The target is Radical SAM pair-associated protein, from Acetomicrobium.

Target sequence: MSYYKSTTVTFCNDGYLVCLHRLFYSQTAIFAAAYKFTGKNIVKIFPMDERSIGVLFKPKNGRTLTEVENDAQIFVNEVLDQQIRLNLEREFGHIRDVIVEYAFSPVKKNF

Starting nanobody, numbered sequentially along the chain: QVQLQESGGGLVQAGGSLRLSCAAAGRSVSDYDMGWFRQAPGKEREFVGTMDRYDGDTYYADSVKGRFIISRDNAKNTVYLQMNSLKPEDTAVYYCAAYGEDGINWLDPKYWGQGTQVTVSS

Modelled complex:
């Protein structure tokens, strides 16, 4: 069991740093979520340590720190959603493929 | 196309200090987010810190925060890593790196130096 929180959001260098535990969040999910926020925010994705990936949010021109904080919190929900989507595809995609293959296999006819 | 060359590595006693230099050629260091990485024997390469090209803000791994300082001298086209309060655990080959222009991926630098050995004895 991890004693490390899976997600934290902290103020850092005139922005907000989201810390994501690698055990719970893949790079695929993190990038997928982060790209949704690059239009309004400066976003940087970097390795915090062996266990964590950091995602930094800073304001682009005309945005307040309050708006950036709100986007960082929404990002936390989005990365979870992206990771859940990946987990479901991994667990159930194989079963779906097997069911489709079995259900639609051609029946051989004997002469 | 930026070329990076590290220097300043060597043997140092625990508790001591060392400054690494990363000289760039071909392009200005101010054109890139710049990072430092290290690799200890038998371990994967590990993030040390990075500097944002636009505002010069620095970000560090927790293991070095408060002890290591990244700085830049645009006139010398050089990035520095000041390493203070060194511990035996800091023994590694240190690499200077420059990130690509996509603006968000600080996981995978595009350009790497050759590395410089730092050895911290107890």
């Amino acid at each position: 069991m991890s004693y490390y929180k899976s997600t934290t959001v902290t103020f850092c260098n005139d922005g907000y740093l989201v810390c994501l535990h690698r055990l719970f969040y893949s790079q695929t999910a993190i990038f997928a979520a982060a790209y949704k926020f690059t239009g309004k925010n400066i976003v940087k994705i970097f390795p915090m340590d062996e266990r964590s990936i950091g995602v930094l949010f800073k304001p682009k021109n005309g945005r307040t720190l309050t708006e950036v904080e709100n986007d960082a919190q929404i990002f936390v929900n989005e990365v979870l959603d992206q990771q859940i989507r990946l987990n479901l595809e991994r667990e159930f995609g194989h079963i779906r493929d097997v069911i489709v293959e079995y259900a639609f296999s051609p029946v051989k006819k004997n002469f | 196309q930026v070329q990076l060359q590290e220097s300043g590595g060597g043997l140092v006693q625990a508790g001591g200090s060392l400054r690494l230099s990363c000289a760039a050629a071909g392009r200005s260091v101010s054109d890139y987010d710049m990072g430092w990485f290290r690799q200890a024997p038998g371990k994967e390469r590990e993030f040390v810190g990075t500097m944002d090209r636009y505002d010069g803000d620095t970000y560090y791994a927790d293991s070095v925060k408060g002890r290591f300082i990244i700085s830049r001298d645009n006139a010398k086209n050089t990035v520095y890593l000041q390493m203070n309060s060194l511990k035996p655990e800091d023994t590694a080959v240190y690499y200077c790196a420059a990130y690509g222009e996509d603006g968000i991926n600080w996981l995978d630098p595009k350009y790497w130096g050759q590395g410089t050995q730092v050895t911290v004895s107890s």

The structures and outcomes described here are computed rather than measured, and real binding may differ.

## Trial 1: N105M

What's the binding outcome of N105M?

Result: A large predicted reduction, so the starting design remains the incumbent, the best design so far.

N105 sits in the binder's CDR3 loop, against target F31. Methionine seems a natural partner for an aromatic ring, yet the variant has no reliable placement on the target. The contacts don't explain why.

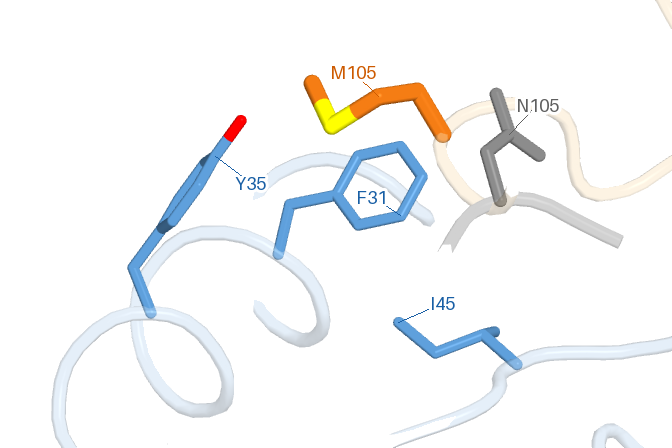
N105M, with the old side chain in gray, the new one in orange and target F31, Y35 and I45 in blue. The close-ups each come from a single predicted structure, whose polar contacts are dashed; the description keeps to bonds found in a majority of the models.

## Trial 2: L107N

Pick the word for the L107N variant's binding: stronger or weaker?

Result: Much weaker, by prediction.

In CDR3, L107 nestles among target Q27, F31, I45, F46 and P47, and its backbone hydrogen bonds to that of I45. With asparagine, no convincing complex forms. A polar amide probably pays too much to shed its water in this mostly hydrophobic patch.

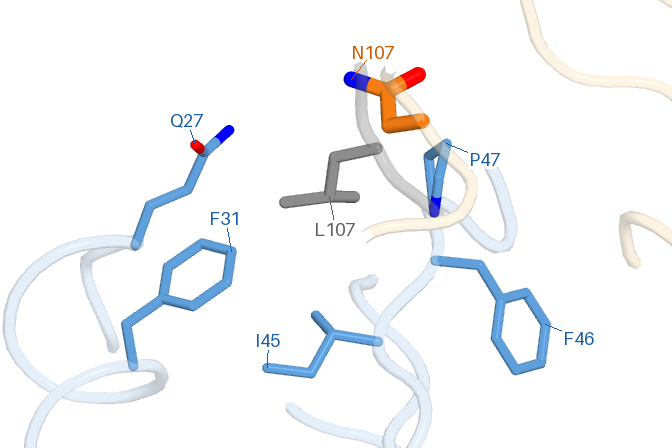
L107N beside target Q27, F31, I45, F46 and P47.

## Trial 3: D33E

If D33E goes into the binder, is the complex more or less stable?

Result: Far less stable, as modelled.

D33, in CDR1, forms a salt bridge with target K44. Glutamate keeps the charge and adds just one methylene, but the binder's position becomes uncertain. This suggests that reach and geometry matter here as well as charge.

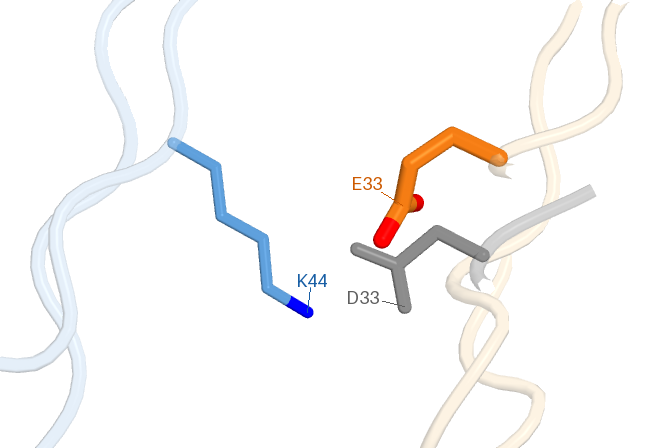
D33E with target K44.

## Trial 4: D33E and L107F

Is D33E with L107F something I'd regret ordering, binding-wise?

Result: Probably; predicted binding gets much worse.

The acid facing target K44 lengthens again, while a bulky ring replaces the leucine beside target F31 and F46. No dependable binding arrangement emerges. D33E is already damaging alone, so we learn only that phenylalanine fails to rescue it.

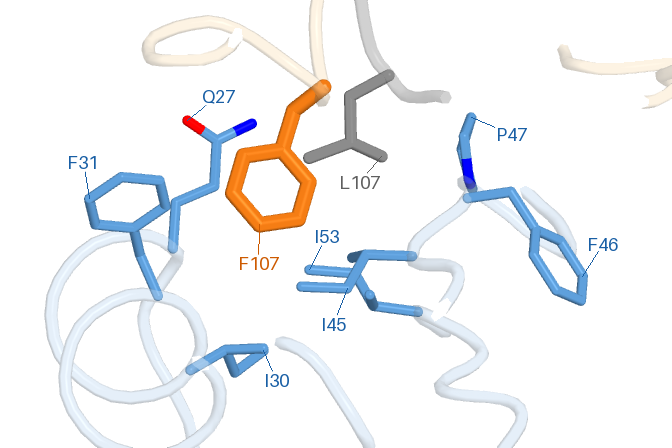
L107F among target residues including Q27, F31, I45, F46 and P47.

## Trial 5: T58S and L107E

Rank T58S plus L107E against the incumbent: which binds more strongly?

Result: The incumbent, by a wide predicted margin.

T58, in CDR2, only grazes target N13, and serine trims away its methyl group. L107E brings a charge to the greasy surface around target F31 and I45. The variant cannot be placed with confidence. Burying that charge is the likelier culprit, though neither mutation is tested alone.

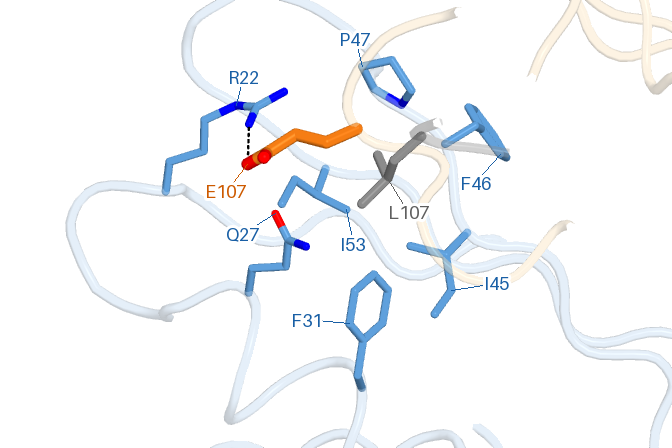
L107E with nearby target residues including R22, Q27, F31 and I45.

## Trial 6: D33E and W106R

Which direction does affinity move with D33E and W106R?

Result: Sharply downward, in the prediction.

In the incumbent's CDR3, W106 lies against target K44 and F46 and shares a backbone hydrogen bond with I45. Arginine would replace that broad aromatic face with a positive charge near a lysine. The variant finds no clear fit, but D33E alone could account for that.

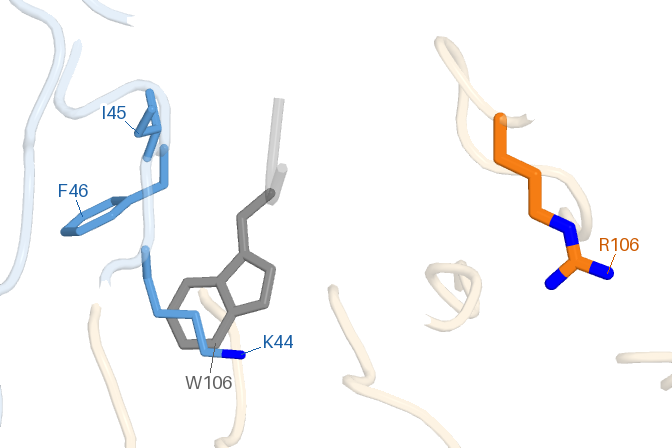
W106R, laid onto the earlier design's pose, with target K44, I45 and F46.

## Trial 7: G103S and L107G

What's the binding outcome of G103S together with L107G?

Result: A large reduction in computed binding.

The backbone of G103, in CDR3, hydrogen bonds to target K44. Serine adds a small side chain there, while L107G removes the one covering target F31, I45 and their neighbors. The complex is no longer well defined. Lost hydrophobic contact is a plausible cause, but this pair can't separate the two effects.

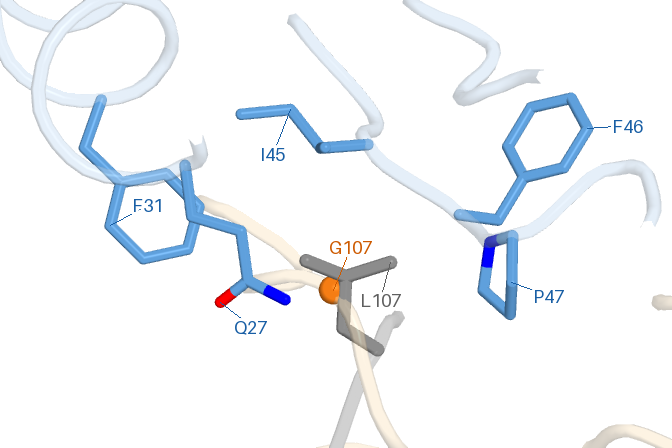
L107G facing target Q27, F31, I45, F46 and P47.

## Trial 8: Y59L and I104P

Stronger or weaker: which word fits binding with Y59L and I104P?

Result: Predicted to be far weaker.

Y59, in CDR2, touches target N13 and L56 and hydrogen bonds to K58, a bond leucine's side chain cannot make. I104, in CDR3, fits against target F31, Y35, T38, V43 and I45, pairing with the I45 backbone. Proline lacks a backbone NH and constrains the loop, so it may upset that pairing. Either mutation could explain why the variant has no trustworthy placement.

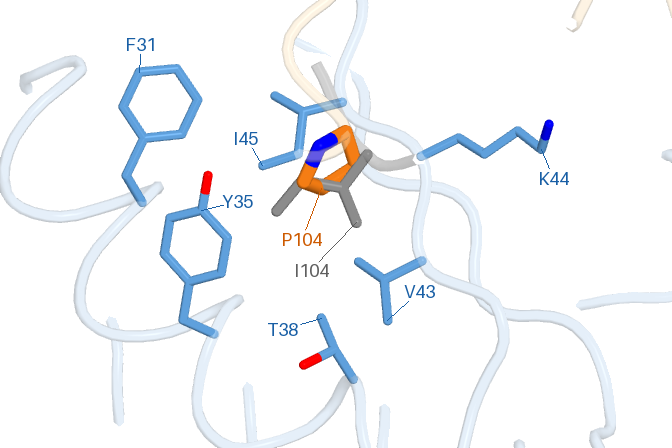
I104P with target F31, Y35, T38, V43, K44 and I45.

## Trial 9: D57E and N105F

With D57E and N105F in the binder, is the complex more or less stable?

Result: Expected to be much less stable.

D57, in CDR2, makes a salt bridge with target K58, and N105 rests on target F31. Both side chains grow, and the binding mode becomes unclear. Together with N105M, this hints that position 105 dislikes large hydrophobic residues, although the longer acid may also contribute.

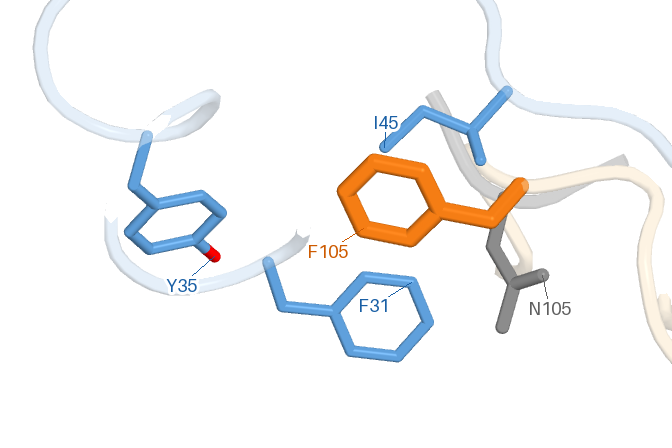
N105F near target F31, Y35 and I45.

## Trial 10: L107G

Would I regret ordering L107G on its own?

Result: Probably; modelled binding falls steeply.

This isolates half of trial 7, and it is enough to leave the binder without a credible position. Glycine could in principle keep the backbone bond to target I45, so the loss points to leucine's side-chain packing, perhaps compounded by a floppier loop.

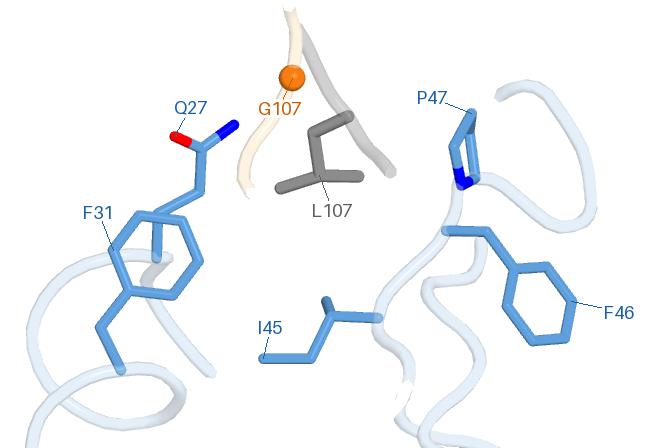
L107G alongside target Q27, F31, I45, F46 and P47.

## Trial 11: D33T and Y59F

Rank D33T plus Y59F against the incumbent: which holds the target more tightly?

Result: The incumbent, still the starting design, is predicted to bind far more strongly.

Threonine removes the charge that pairs with target K44, and phenylalanine removes the hydroxyl that bonds to target K58. The variant settles into no reliable complex. Losing polar partners for the lysines is a reasonable explanation, though each mutation's share is unknown.

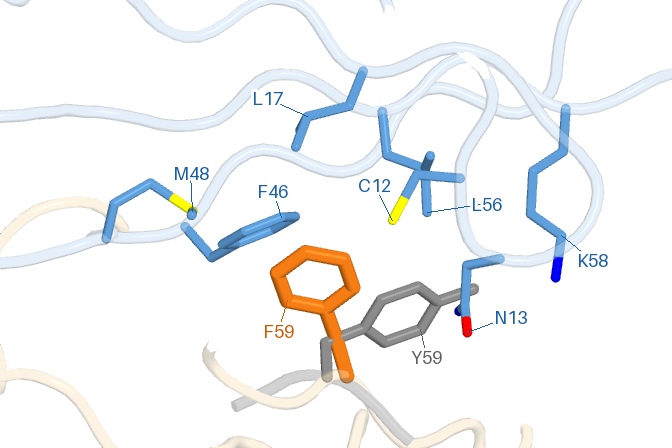
Y59F among target residues including C12, N13, L56 and K58.

## Trial 12: Y54R and K110E

Which way does affinity move with Y54R and K110E?

Result: Upward, by prediction. Both mutations carry forward into a new incumbent.

Neither Y54 in CDR2 nor K110 in CDR3 touches the target consistently. Afterward, E110 still doesn't, and R54 sits near target K44, where like charges would normally repel. The contacts don't explain the gain, and neither mutation can take sole credit.

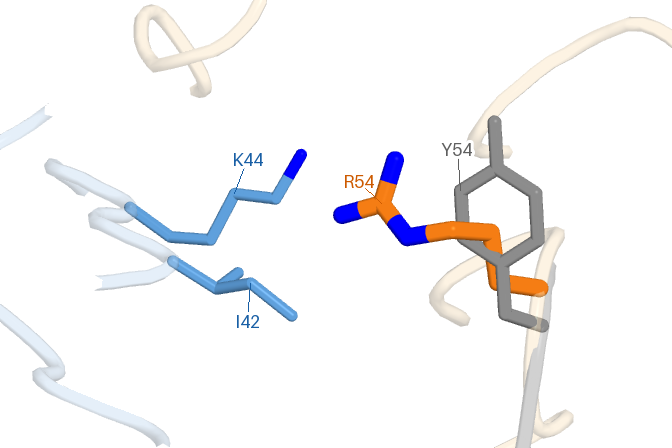
Y54R with target I42 and K44.

## Trial 13: L107G in a new background

What's the binding outcome of L107G now that R54 and E110 are present?

Result: Again a large predicted reduction, so leucine stays.

Stripping away the side chain that meets target Q27, F31, I45, F46 and P47 once more leaves the docking uncertain. Whatever the previous pair contributes, it apparently cannot replace this hydrophobic anchor.

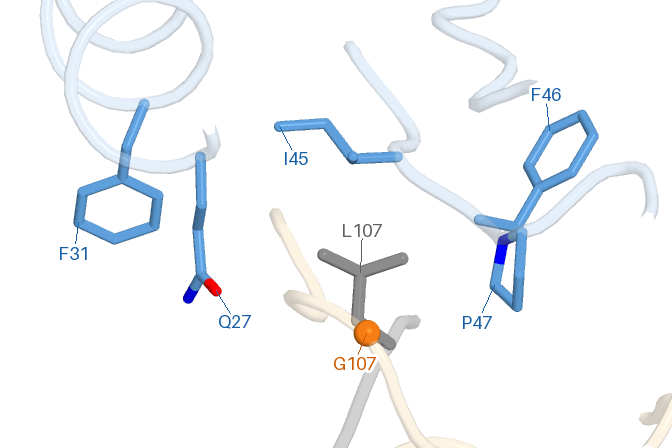
L107G shown with target Q27, F31, I45, F46 and P47.

## Trial 14: G103D

Pick the word for the G103D variant's binding: stronger or weaker?

Result: Stronger, as computed. G103D joins the incumbent.

D103 keeps glycine's backbone hydrogen bond to target K44 and adds a salt bridge to the same lysine. Elsewhere, binder D57 loses a close like-charge approach to target D14. The new bridge probably drives the gain, giving K44 an acidic partner besides binder D33, and reduced repulsion may help.

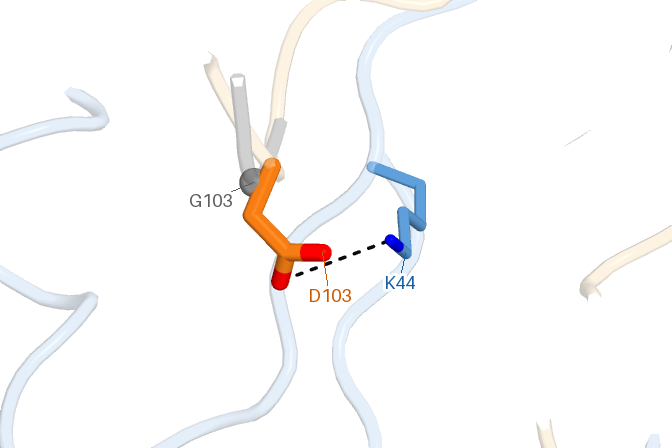
G103D next to target K44.

## Trial 15: I104L and L107I

If I104L and L107I go into the binder, is the complex more or less stable?

Result: More stable, in the prediction. Both mutations are kept.

L104 meets the same target residues as its predecessor: F31, Y35, T38, V43 and I45. I107 likewise retains target Q27, F31, I45, F46 and P47, and both keep their backbone bonds to I45. The swaps change branching while preserving size and hydrophobicity, so a snugger fit is plausible. The unchanged contacts can't confirm that or say which swap helps.

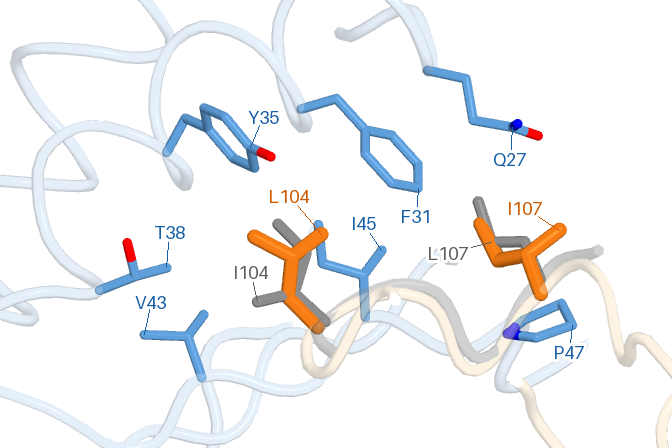
I104L and L107I with target Q27, F31, Y35, T38, V43, I45 and P47.

## Trial 16: D103E and W106V

Is D103E with W106V an order I'd regret?

Result: Probably; binding is expected to be much worse, and neither mutation is kept.

Glutamate lengthens the acid bridging to target K44, while valine offers much less surface than tryptophan to target K44 and F46. No well-supported complex remains. Either a mismatched reach or lost packing could be responsible.

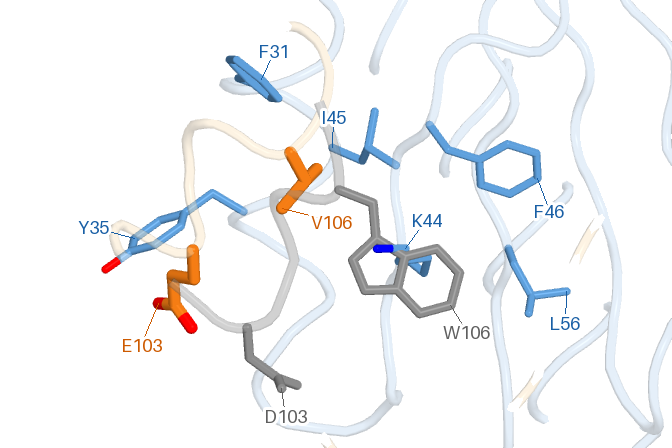
W106V and D103E with target residues including K44, I45 and F46.

## Trial 17: D33Q

Rank D33Q against the incumbent: which binds more strongly?

Result: The incumbent, by a large computed margin.

The neutral Q33 loses the salt bridge to target K44 and makes no lasting contact in its place. The bridges from binder D103 to target K44 and from binder D52 to target K58 also vanish. Binder I107 picks up target I53, and binder R53 no longer crowds K44 with a like charge, but these changes don't compensate. D33 seems to help hold a wider charge network in place.

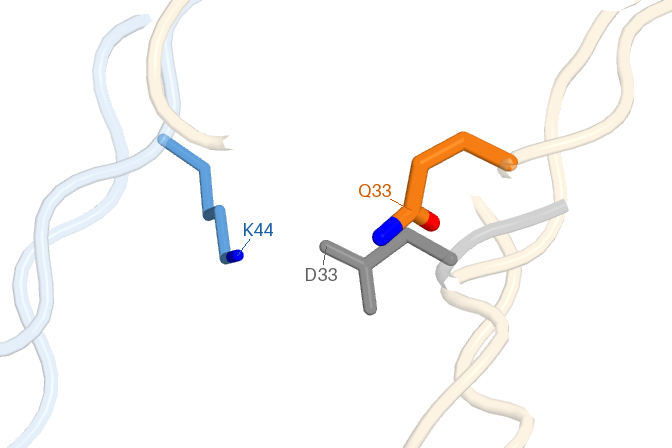
D33Q beside target K44.

## What this target wants

The best design overall comes from trial 15 and carries Y54R, G103D, I104L, L107I and K110E. It is predicted to bind far better than the start, with a confidently modelled interface.

Final sequence: QVQLQESGGGLVQAGGSLRLSCAAAGRSVSDYDMGWFRQAPGKEREFVGTMDRRDGDTYYADSVKGRFIISRDNAKNTVYLQMNSLKPEDTAVYYCAAYGEDDLNWIDPEYWGQGTQVTVSS

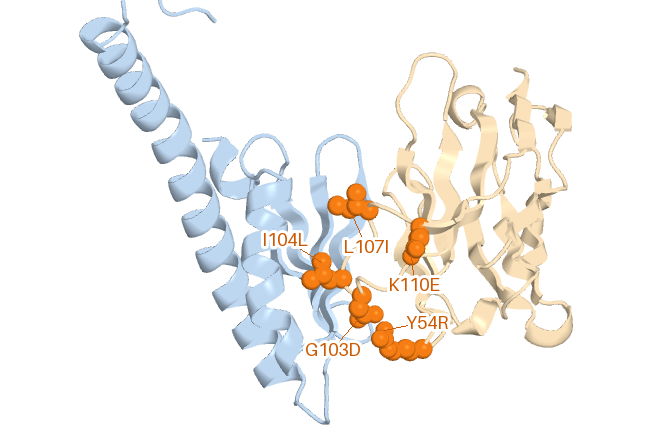
The whole final complex, with the target in pale blue, the binder in pale orange and side chains that differ from the start as orange spheres.

The predictions favor a CDR3 that pairs its backbone with the target strand at I45, through binder positions 104, 106 and 107. Branched hydrophobic side chains at 104 and 107 cover the surface between that strand and the helix bearing target F31, with L104 and I107 the best combination tried. N105 is worth keeping, as is W106, though its replacements appear only alongside other mutations. Binder F47 adds packing against target F46 and P47, and binder Y59 against target C12 and L56.

Around this core, the predictions favor short acids facing the target's lysines: binder D33 and D103 at K44, with D52 and D55 bridging to K58 in the final model. Binder R54 and E110 help as a pair, for reasons that remain unclear.

They argue against glycine or a polar residue at binder position 107, methionine at 105, and replacing D33, even with glutamate. Proline at 104 and the loss of tyrosine at 59 also look risky, on the weaker evidence of paired mutations.